# Reading a minibinder's interface with RimM

The target is the ribosome maturation factor RimM from Cyanophyceae, and the binder has 63 residues. Structures and outcomes alike are computed, with each substitution's effect inferred from a modelled interface rather than measured.

Target sequence: MTDTTEKESWLEIGTIVAPQGIQGEVRVLSASDFPARFLTKGQRWIRKNEGDCPQPLTLKKGKQIPGKNLYILRFAEIIDRNQAEALVNCQLLVPATDRLPLEPGEFHVTDLLGLIVYDHDKGDRLGVVTDFYSLGNDLLGVTLDQNPDKEVLIPFVEAIVPIVELTEQRLEIKTIPGLLD

Starting binder: DRRIKKLSDEEFVRRLKAVLGMASPEQQEAFMQRALERLNGDEEKIEKYFKALESLRKELEKQ

Computed backbone of the complex, before any changes:
């Protein structure tokens, strides 16, 4: 019996941080790169504490607060400010299997984590993708086999990462001076 | 749920040039603070990040 239900069952897309107004709306701080999580009608789930069973809510309307990573959401079940206040600090969730479509050249980060990294020219195994970073440009964190305490940052661009093969769980990089330091 | 896009070389150079065009100390400090937040305050990783980006920029401009 494996105990992996939380990671494999539910995906956090945001946190309810405050009530909004008097008609039951809430402000949600986004943890998702997909605006549709907050704009498209449908079922969402909430959970206050990590061990709790998520409870369904019906999203009726959402809008982004301009210039902010915050959304104002209205759920069918939440009709006044008292009910909205009771939801503060709850996680907002969707099933982990509920994946949104990608644009060309995009990847779900979870599909890249754990990929084995090979040298494109030599074919040697170099390490494993262990994290990602978004600092204006997107980077992969790769933990090197030669030094497992060392994580290098790989720019996610064609010149450096020509090959991503999800079906083989492999990624290939072209090294340049300083990249693996 | 997070997503990441593999950039073309041209788009990468364009974005990096826009970032490098930040001349004022305030713009550079704001970028550094954002980087510190994204890398959990790990200044060594931030330094490696900038070194990797600069090395890549130089390599792409030779072509």
């Amino acid at each position: 019996m494996t105990d992996t239900t939380e990671k494999e069952s539910w995906l956090e897309i945001g946190t309810i941080v405050a009530p909004q107004g008097i008609q039951g709306e809430v402000r949600v701080l986004s943890a998702s790169d997909f605006p549709a999580r907050f704009l498209t009608k449908g079922q969402r789930w909430i959970r206050k504490n990590e061990g709790d069973c998520p409870q369904p809510l019906t999203l009726k309307k959402g809008k982004q607060i301009p210039g902010k990573n915050l959304y104002i959401l209205r759920f069918a079940e939440i009709i006044d400010r008292n009910q909205a206040e009771a939801l503060v600090n709850c996680q907002l969730l969707v099933p982990a299997t509920d994946r949104l479509p990608l644009e060309p050249g995009e990847f779900h980060v979870t599909d890249l984590l754990g990929l084995i990294v090979y040298d494109h020219d030599k074919g040697d195994r170099l390490g494993v993708v262990t994290d990602f970073y978004s600092l204006g440009n997107d980077l992969l964190g790769v933990t090197l086999d030669q030094n497992p305490d060392k994580e290098v940052l790989i720019p996610f661009v064609e010149a450096i990462v020509p090959i991503v093969e999800l079906t083989e769980q492999r990624l290939e990089i072209k090294t340049i001076p300083g990249l693996l330091d | 749920d997070r997503r990441i896009k593999k950039l073309s070389d041209e788009e990468f150079v364009r974005r990096l040039k826009a970032v490098l065009g930040m001349a004022s100390p305030e713009q550079q400090e704001a970028f550094m603070q954002r980087a510190l937040e994204r890398l959990n305050g790990d200044e060594e990783k931030i330094e490696k990040y900038f070194k990797a980006l600069e090395s890549l920029r130089k390599e792409l401009e030779k072509q």

The binder opens with a strand that pairs with the target's strand at Phe107 and Val109, followed by a loop running past target Phe156 and Glu158. Its three helices lie against the target's surface around Leu135, Leu153 and Pro155. Each mutant is made from the running best, initially this design, and compared with it.

## 1. D1E+K6F

Binder Asp1 forms a salt bridge with target Arg37, and binder Lys6 with target Glu158. Say we make D1E+K6F: gain, loss or no real change in binding?

Prediction: Loss. Glu1 keeps its bridge, while Phe6 keeps the packing but loses lysine's side-chain bonds. The longer acid or the bulky ring may fit poorly, but the contacts do not say which.

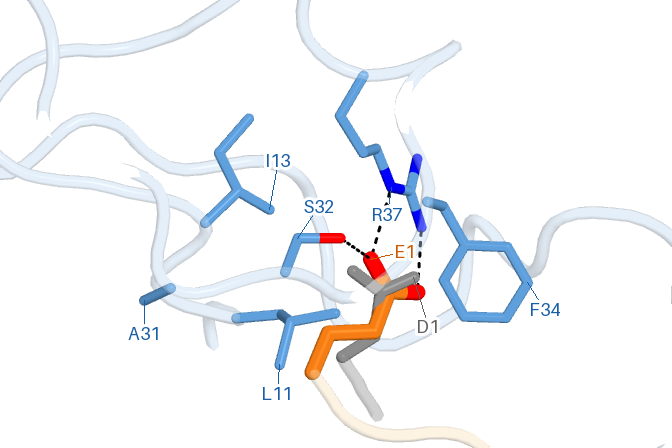
D1E near target Ser32, Phe34 and Arg37, with the old side chain gray, the new one orange and target residues blue. The close-ups each come from a single predicted structure, whose polar contacts are dashed; the description keeps to bonds found in a majority of the models.

## 2. R3A+R34N

Binder Arg3 pairs with target Glu106, while binder Arg34 only grazes target Leu135. Is R3A+R34N favourable or unfavourable for binding?

Prediction: Neither; it looks neutral. Ala3 loses the salt bridge but keeps a backbone hydrogen bond to target Asp33, and Asn34 makes no lasting contact. Both arginines seem dispensable, though the running best retains them.

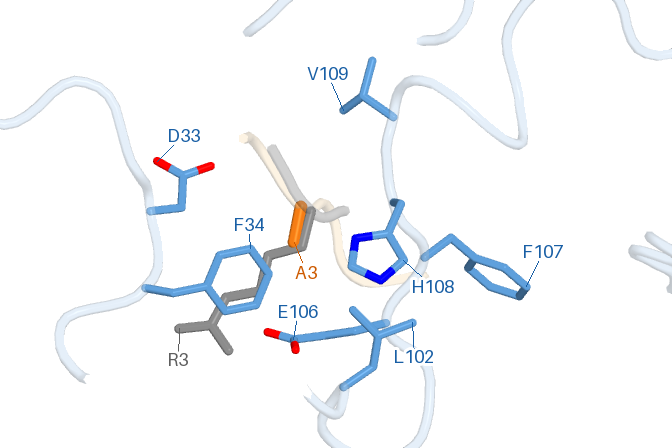
R3A near target Asp33, Phe34 and Glu106.

## 3. I4M+K45R

Binder Ile4 rests against target Val109 and Phe156, and binder Lys45 bonds to target Tyr133 and Glu151. How does I4M+K45R affect recognition of the target?

Prediction: Recognition improves, and this becomes the running best. Met4 also reaches target Leu112, Phe132, Leu139 and Leu140, suggesting that its flexible chain fills this hydrophobic pocket better. Arg45 keeps the Glu151 bridge and trades Tyr133 for Leu153. Either substitution could contribute.

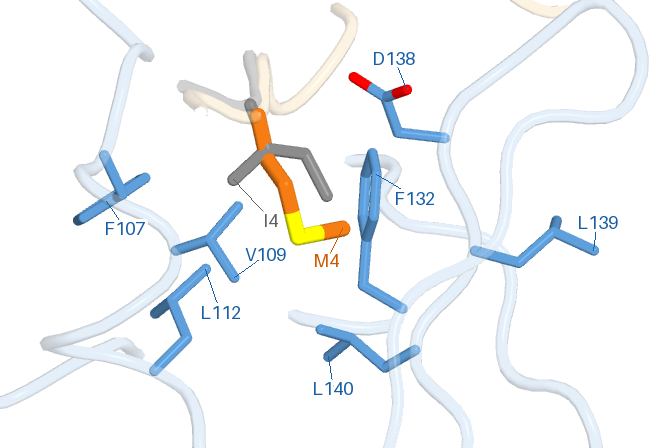
I4M among target Leu112, Phe132, Leu139 and Leu140.

## 4. K5P+K6F

The backbone of binder Lys5 hydrogen-bonds to target Asp138, and binder Lys6 lies along target residues 156 to 158. Does K5P+K6F bring a gain, a loss or no real change?

Prediction: A large loss. Pro5 makes only glancing contact, and Phe6 again loses the Glu158 bridge. Proline has no backbone NH to donate and suits strands poorly, which may compound any cost of the ring.

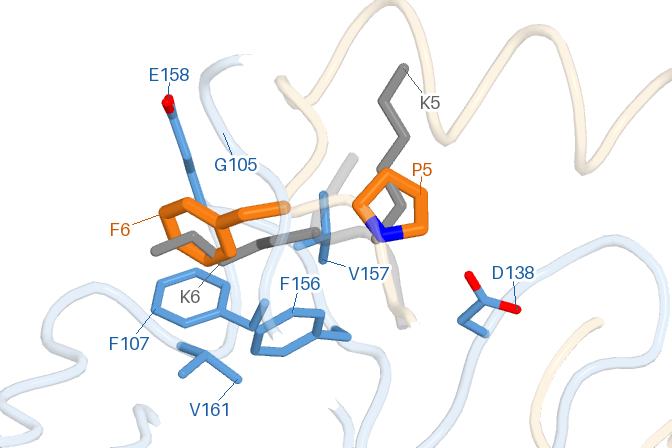
K5P+K6F near target Gly105, Asp138, Phe156 and Glu158.

## 5. D1Y+F31L

Binder Asp1 bonds to target Ser32 and Arg37, and binder Phe31 leans on target Leu135. Is D1Y+F31L favourable or unfavourable?

Prediction: Strongly unfavourable. No reliable bound arrangement emerges, so new contacts cannot be read. Tyrosine removes the charge facing Arg37, and leucine could disturb the binder's helix packing.

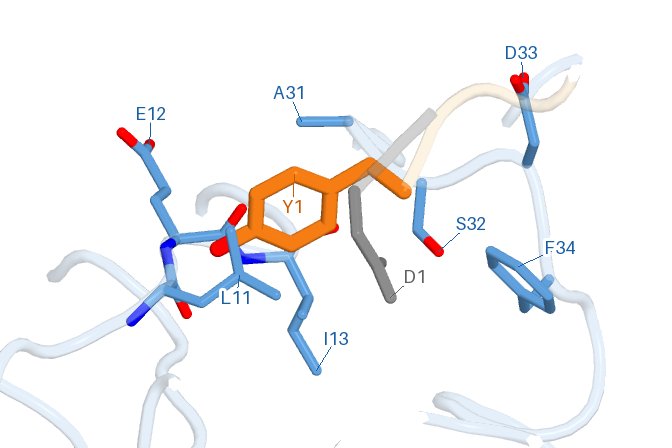
D1Y, laid onto the earlier design's pose, near target Leu11, Ser32 and Phe34.

## 6. M4D+L60V

Binder Met4 occupies the hydrophobic pocket, and binder Leu60 touches target Ala159. What does M4D+L60V do to recognition?

Prediction: Recognition suffers badly, and the binder's placement becomes uncertain. Burying a short acid among nonpolar side chains, beside target Asp138, is a plausible cause, although Val60 is not tested separately.

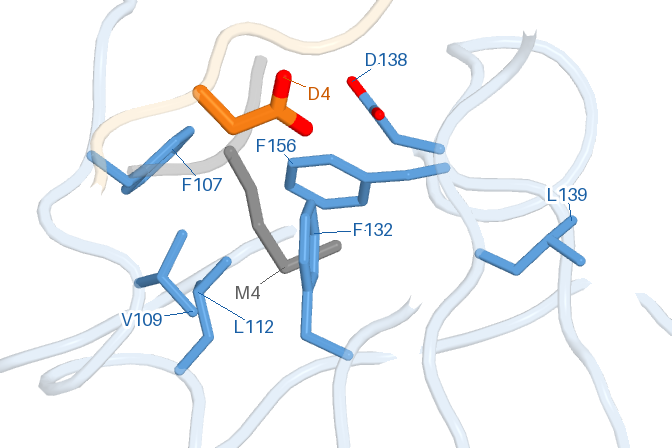
M4D near target Val109, Leu112, Phe132 and Leu139.

## 7. M4R+K5Q

Binder Met4 reaches target Leu112 and Leu140, while binder Lys5 contacts target Glu106 and Asp138. Say we introduce M4R+K5Q: gain, loss or no real change?

Prediction: A large loss. Arg4 forms salt bridges with target Asp33 and Asp138 but abandons the pocket's leucines and Phe156. Gln5 loses the backbone bond to Asp138. New charge pairs apparently cannot repay the lost packing and backbone bonding.

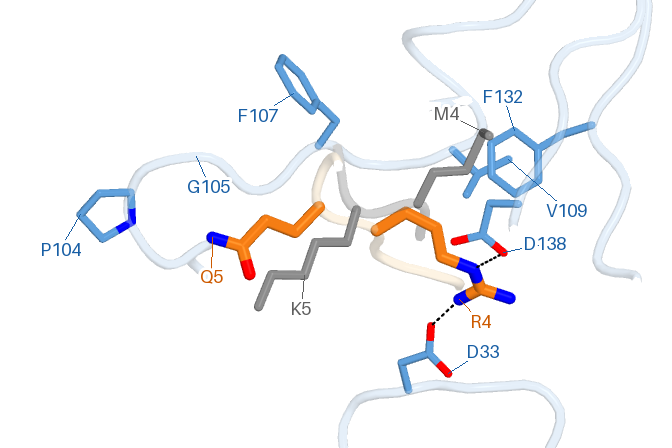
M4R+K5Q near target Asp33, Gly105, Phe132 and Asp138.

## 8. L7F+R45K

Binder Leu7 makes backbone hydrogen bonds with target Phe156 and Glu158, and binder Arg45 contacts target Glu151 and Leu153. Is L7F+R45K favourable or unfavourable?

Prediction: Unfavourable. Phe7 keeps the same bonds, and Lys45 keeps only the Glu151 bridge. The ring adds no target contact and may crowd the binder itself, but the cause is unresolved.

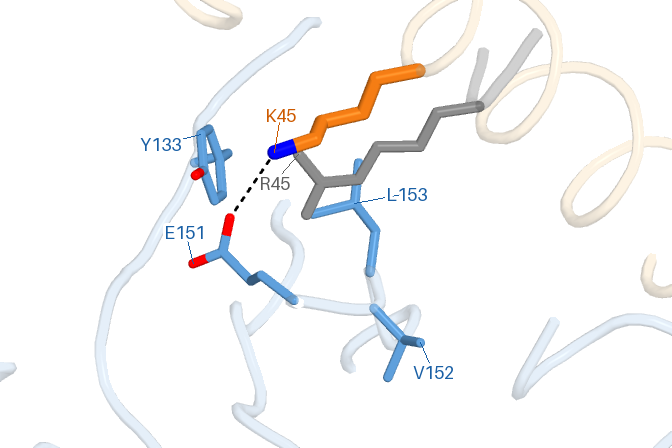
R45K near target Tyr133, Glu151 and Leu153.

## 9. Y49L+L53V

Binder Tyr49 covers target Leu139, Leu153 and Pro155, and binder Leu53 also meets Pro155. How does Y49L+L53V affect recognition?

Prediction: Recognition suffers severely, with no dependable pose. Both replacements are hydrophobic but smaller, so they may leave a gap between the binder's third helix and this nonpolar patch.

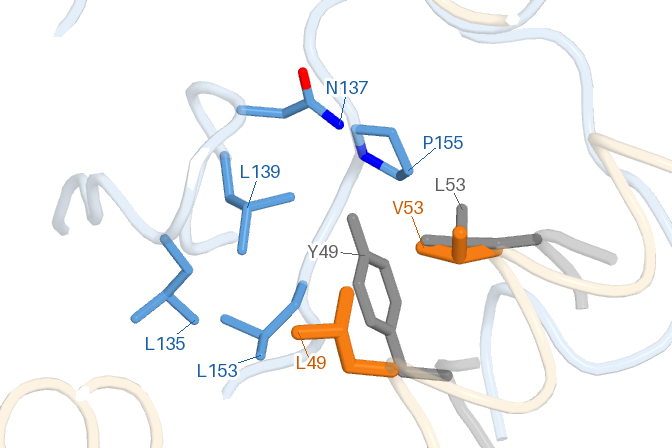
Y49L+L53V near target Leu139, Leu153 and Pro155.

## 10. D1E+L60Y

Binder Asp1 pairs with target Arg37, and binder Leu60 sits against target Ala159. Does D1E+L60Y give a gain, a loss or no real change?

Prediction: A large loss. Glu1 preserves the bridge, while Tyr60 finds no stable partner. These modest changes do not explain so large a drop, though Glu1 has now appeared in two losing mutants.

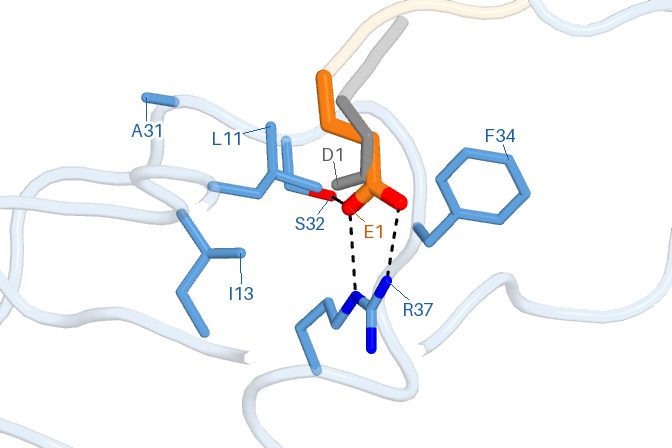
D1E near target Leu11, Ser32 and Arg37.

## 11. D1N+R45K

Binder Asp1 and Arg45 form salt bridges with target Arg37 and Glu151, respectively. Is D1N+R45K favourable or unfavourable?

Prediction: Unfavourable. Asn1 reduces its bridge to a hydrogen bond and leaves target Phe34, while Lys45 keeps its bridge but leaves target Leu153. Losing the negative charge opposite Arg37 may contribute.

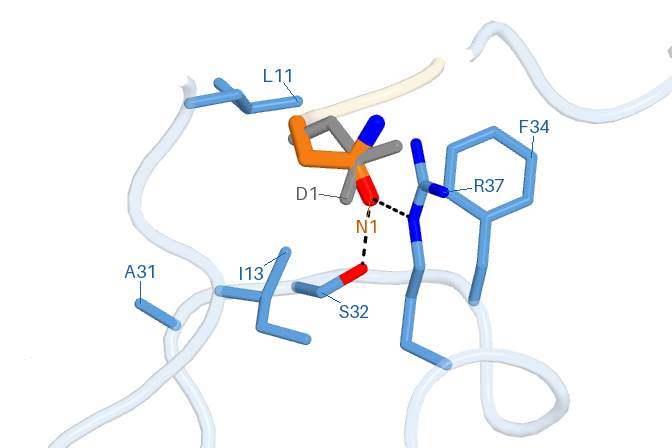
D1N near target Ser32, Phe34 and Arg37.

## 12. R45K+L56V

Binder Arg45 touches target Glu151 and Leu153, and binder Leu56 touches target Ile160. What is the effect of R45K+L56V on recognition?

Prediction: Recognition improves, giving a new running best. Lys45 holds both target Tyr133 and Glu151, and Val56 meets target Pro155 as well as Ile160. The shorter valine may let the helix seat better. R45K also appears in two losses, so its effect seems either small or dependent on its partner.

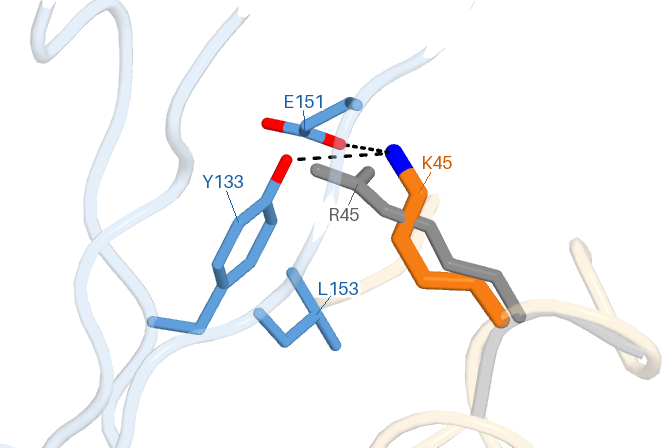
R45K near target Tyr133, Glu151 and Leu153, with the old binder laid onto the new pose.

## 13. Y49S+V56W

Binder Tyr49 packs against target Leu135 and Leu139 and hydrogen-bonds to the backbone of that loop. Binder Val56 meets target Pro155 and Ile160. With Y49S+V56W, is there a gain, a loss or no real change?

Prediction: A large loss. Ser49 retains only the Leu135 packing. Trp56 reaches target Ile176, but binder Ala52 loses target Pro155. A cavity at one position and extra bulk at the other may unseat the helix.

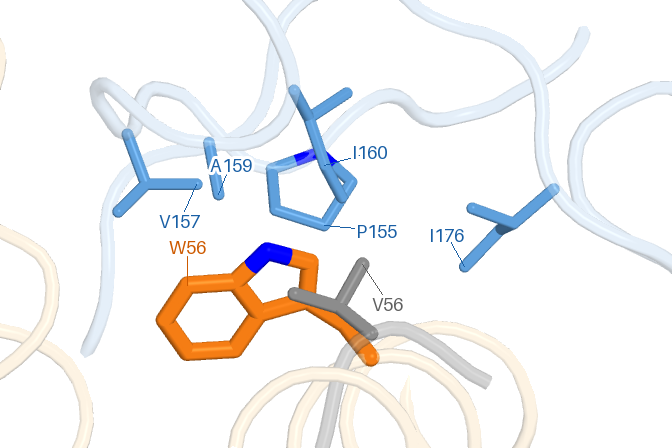
V56W near target Pro155, Ile160 and Ile176.

## 14. R15N+A35F

Binder Arg15 hydrogen-bonds to the backbone of target Gly136, and binder Ala35 touches target Leu135. Is R15N+A35F favourable or unfavourable?

Prediction: Unfavourable. Asn15 adds a bond to target Asn137 and Phe35 still touches Leu135, but binder Phe12 and Arg38 lose contacts with the same loop. The ring may be too large for so close an approach.

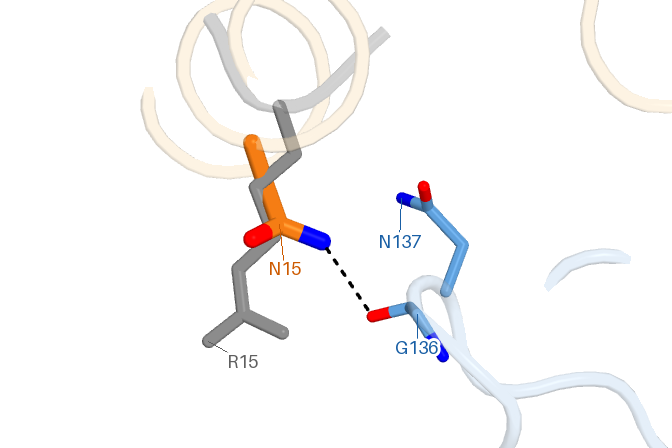
R15N beside target Gly136 and Asn137.

## 15. K6M+D9S

Binder Lys6 bonds to target Glu158, Val161 and Pro162, and binder Asp9 to the backbone of target Ala159. How does K6M+D9S affect recognition?

Prediction: Recognition looks essentially the same, so the running best stands. Met6 keeps the packing and the backbone bond to target Gly105, while Ser9 only brushes the target. The lost side-chain bonds appear to add little, perhaps because water competes for them.

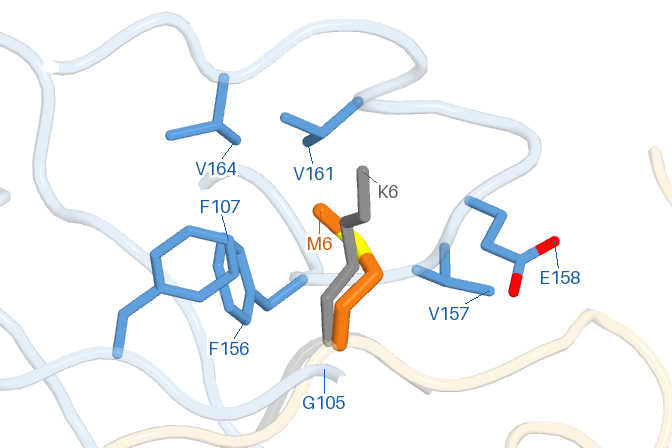
K6M near target Phe156, Glu158 and Val161.

## 16. K6L+L16H

Binder Lys6 lies against target Phe156, Glu158 and Val161, and binder Leu16 skims target Asn137. Say we make K6L+L16H: gain, loss or no real change?

Prediction: No real change, and neither substitution is kept. Leu6 packs like methionine, and His16 stays peripheral. The earlier losses with Phe6 therefore probably reflect its ring or its partner substitutions more than the missing charge.

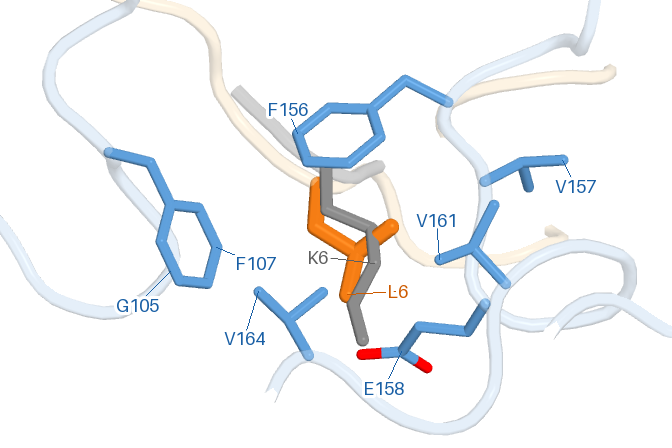
K6L near target Phe156, Val157 and Val161.

## 17. F12Y+L53V

Binder Phe12 and Leu53 both contact target Asn137 and Pro155, and Leu53 also reaches target Leu139. Is F12Y+L53V favourable or unfavourable?

Prediction: Strongly unfavourable. Tyr12 keeps the same neighbours, but Val53 all but loses the target. Both mutants containing L53V fare badly, suggesting that leucine's reach matters, though burying the new hydroxyl could also be costly.

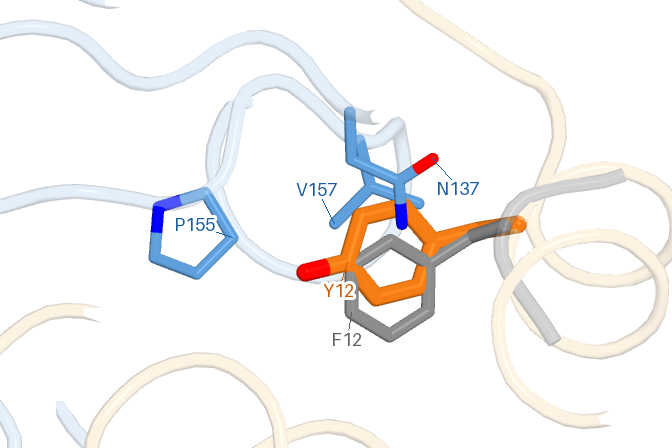
F12Y near target Asn137, Pro155 and Val157.

## 18. S55L+E59Y

Binder Ser55 lies just within reach of target Ile176 and Pro177, and binder Glu59 rests on Ile176. What does S55L+E59Y do to recognition?

Prediction: Recognition improves, and both substitutions are kept. Leu55 packs against target Ile176, Gly178 and Leu179, while Tyr59 stays on Ile176. Together they probably cover the target's hydrophobic tail better than serine and glutamate do.

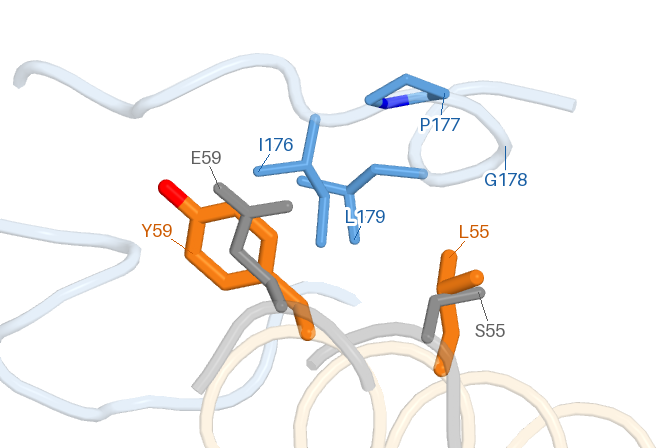
S55L+E59Y beside target Ile176, Pro177, Gly178 and Leu179.

## What this target wants

The overall best is mutant 18, with a predicted interface that is confident and far better than the start's. It carries I4M+S55L+L56V+E59Y, with position 45 back to lysine.

Final binder: DRRMKKLSDEEFVRRLKAVLGMASPEQQEAFMQRALERLNGDEEKIEKYFKALELVRKYLEKQ

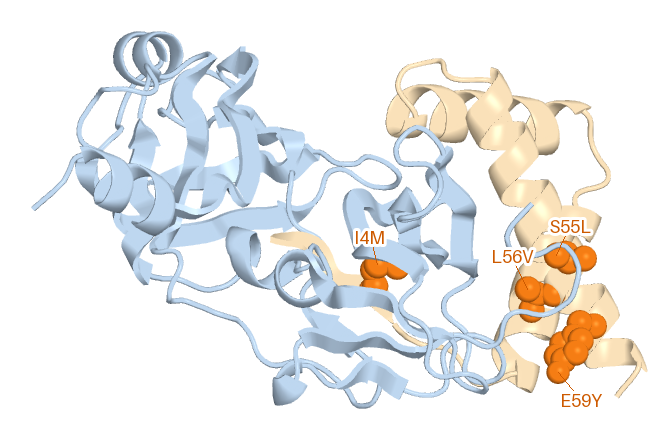
The final complex, with the target pale blue, the binder pale orange and side chains that differ from the start as orange spheres.

Substitutions are tested in pairs, so preferences at single positions remain inferences. Along the binder's opening strand, the predictions favour intact backbone pairing, aspartate at position 1 facing target Arg37, and methionine at position 4 in the pocket around target Leu112, Phe132 and Leu140. Binder position 6 accepts lysine, methionine or leucine, and the side chains at 3 and 9 seem to matter little.

On the binder's third helix, they favour Lys45 beside target Tyr133 and Glu151, large Tyr49 and Leu53 over target Leu139, and compact Val56 against target Pro155 and Ile160. Binder Leu55 and Tyr59 extend this hydrophobic face to target Ile176.

The predictions argue against replacing the binder's Asp1, placing a charge at 4 or proline at 5, and shrinking 49 or 53. Aromatic rings at 6, 7, 35, 56 and 60 appear only in losing mutants. Overall, they favour nonpolar side chains sized to fit the target's surface over additional salt bridges.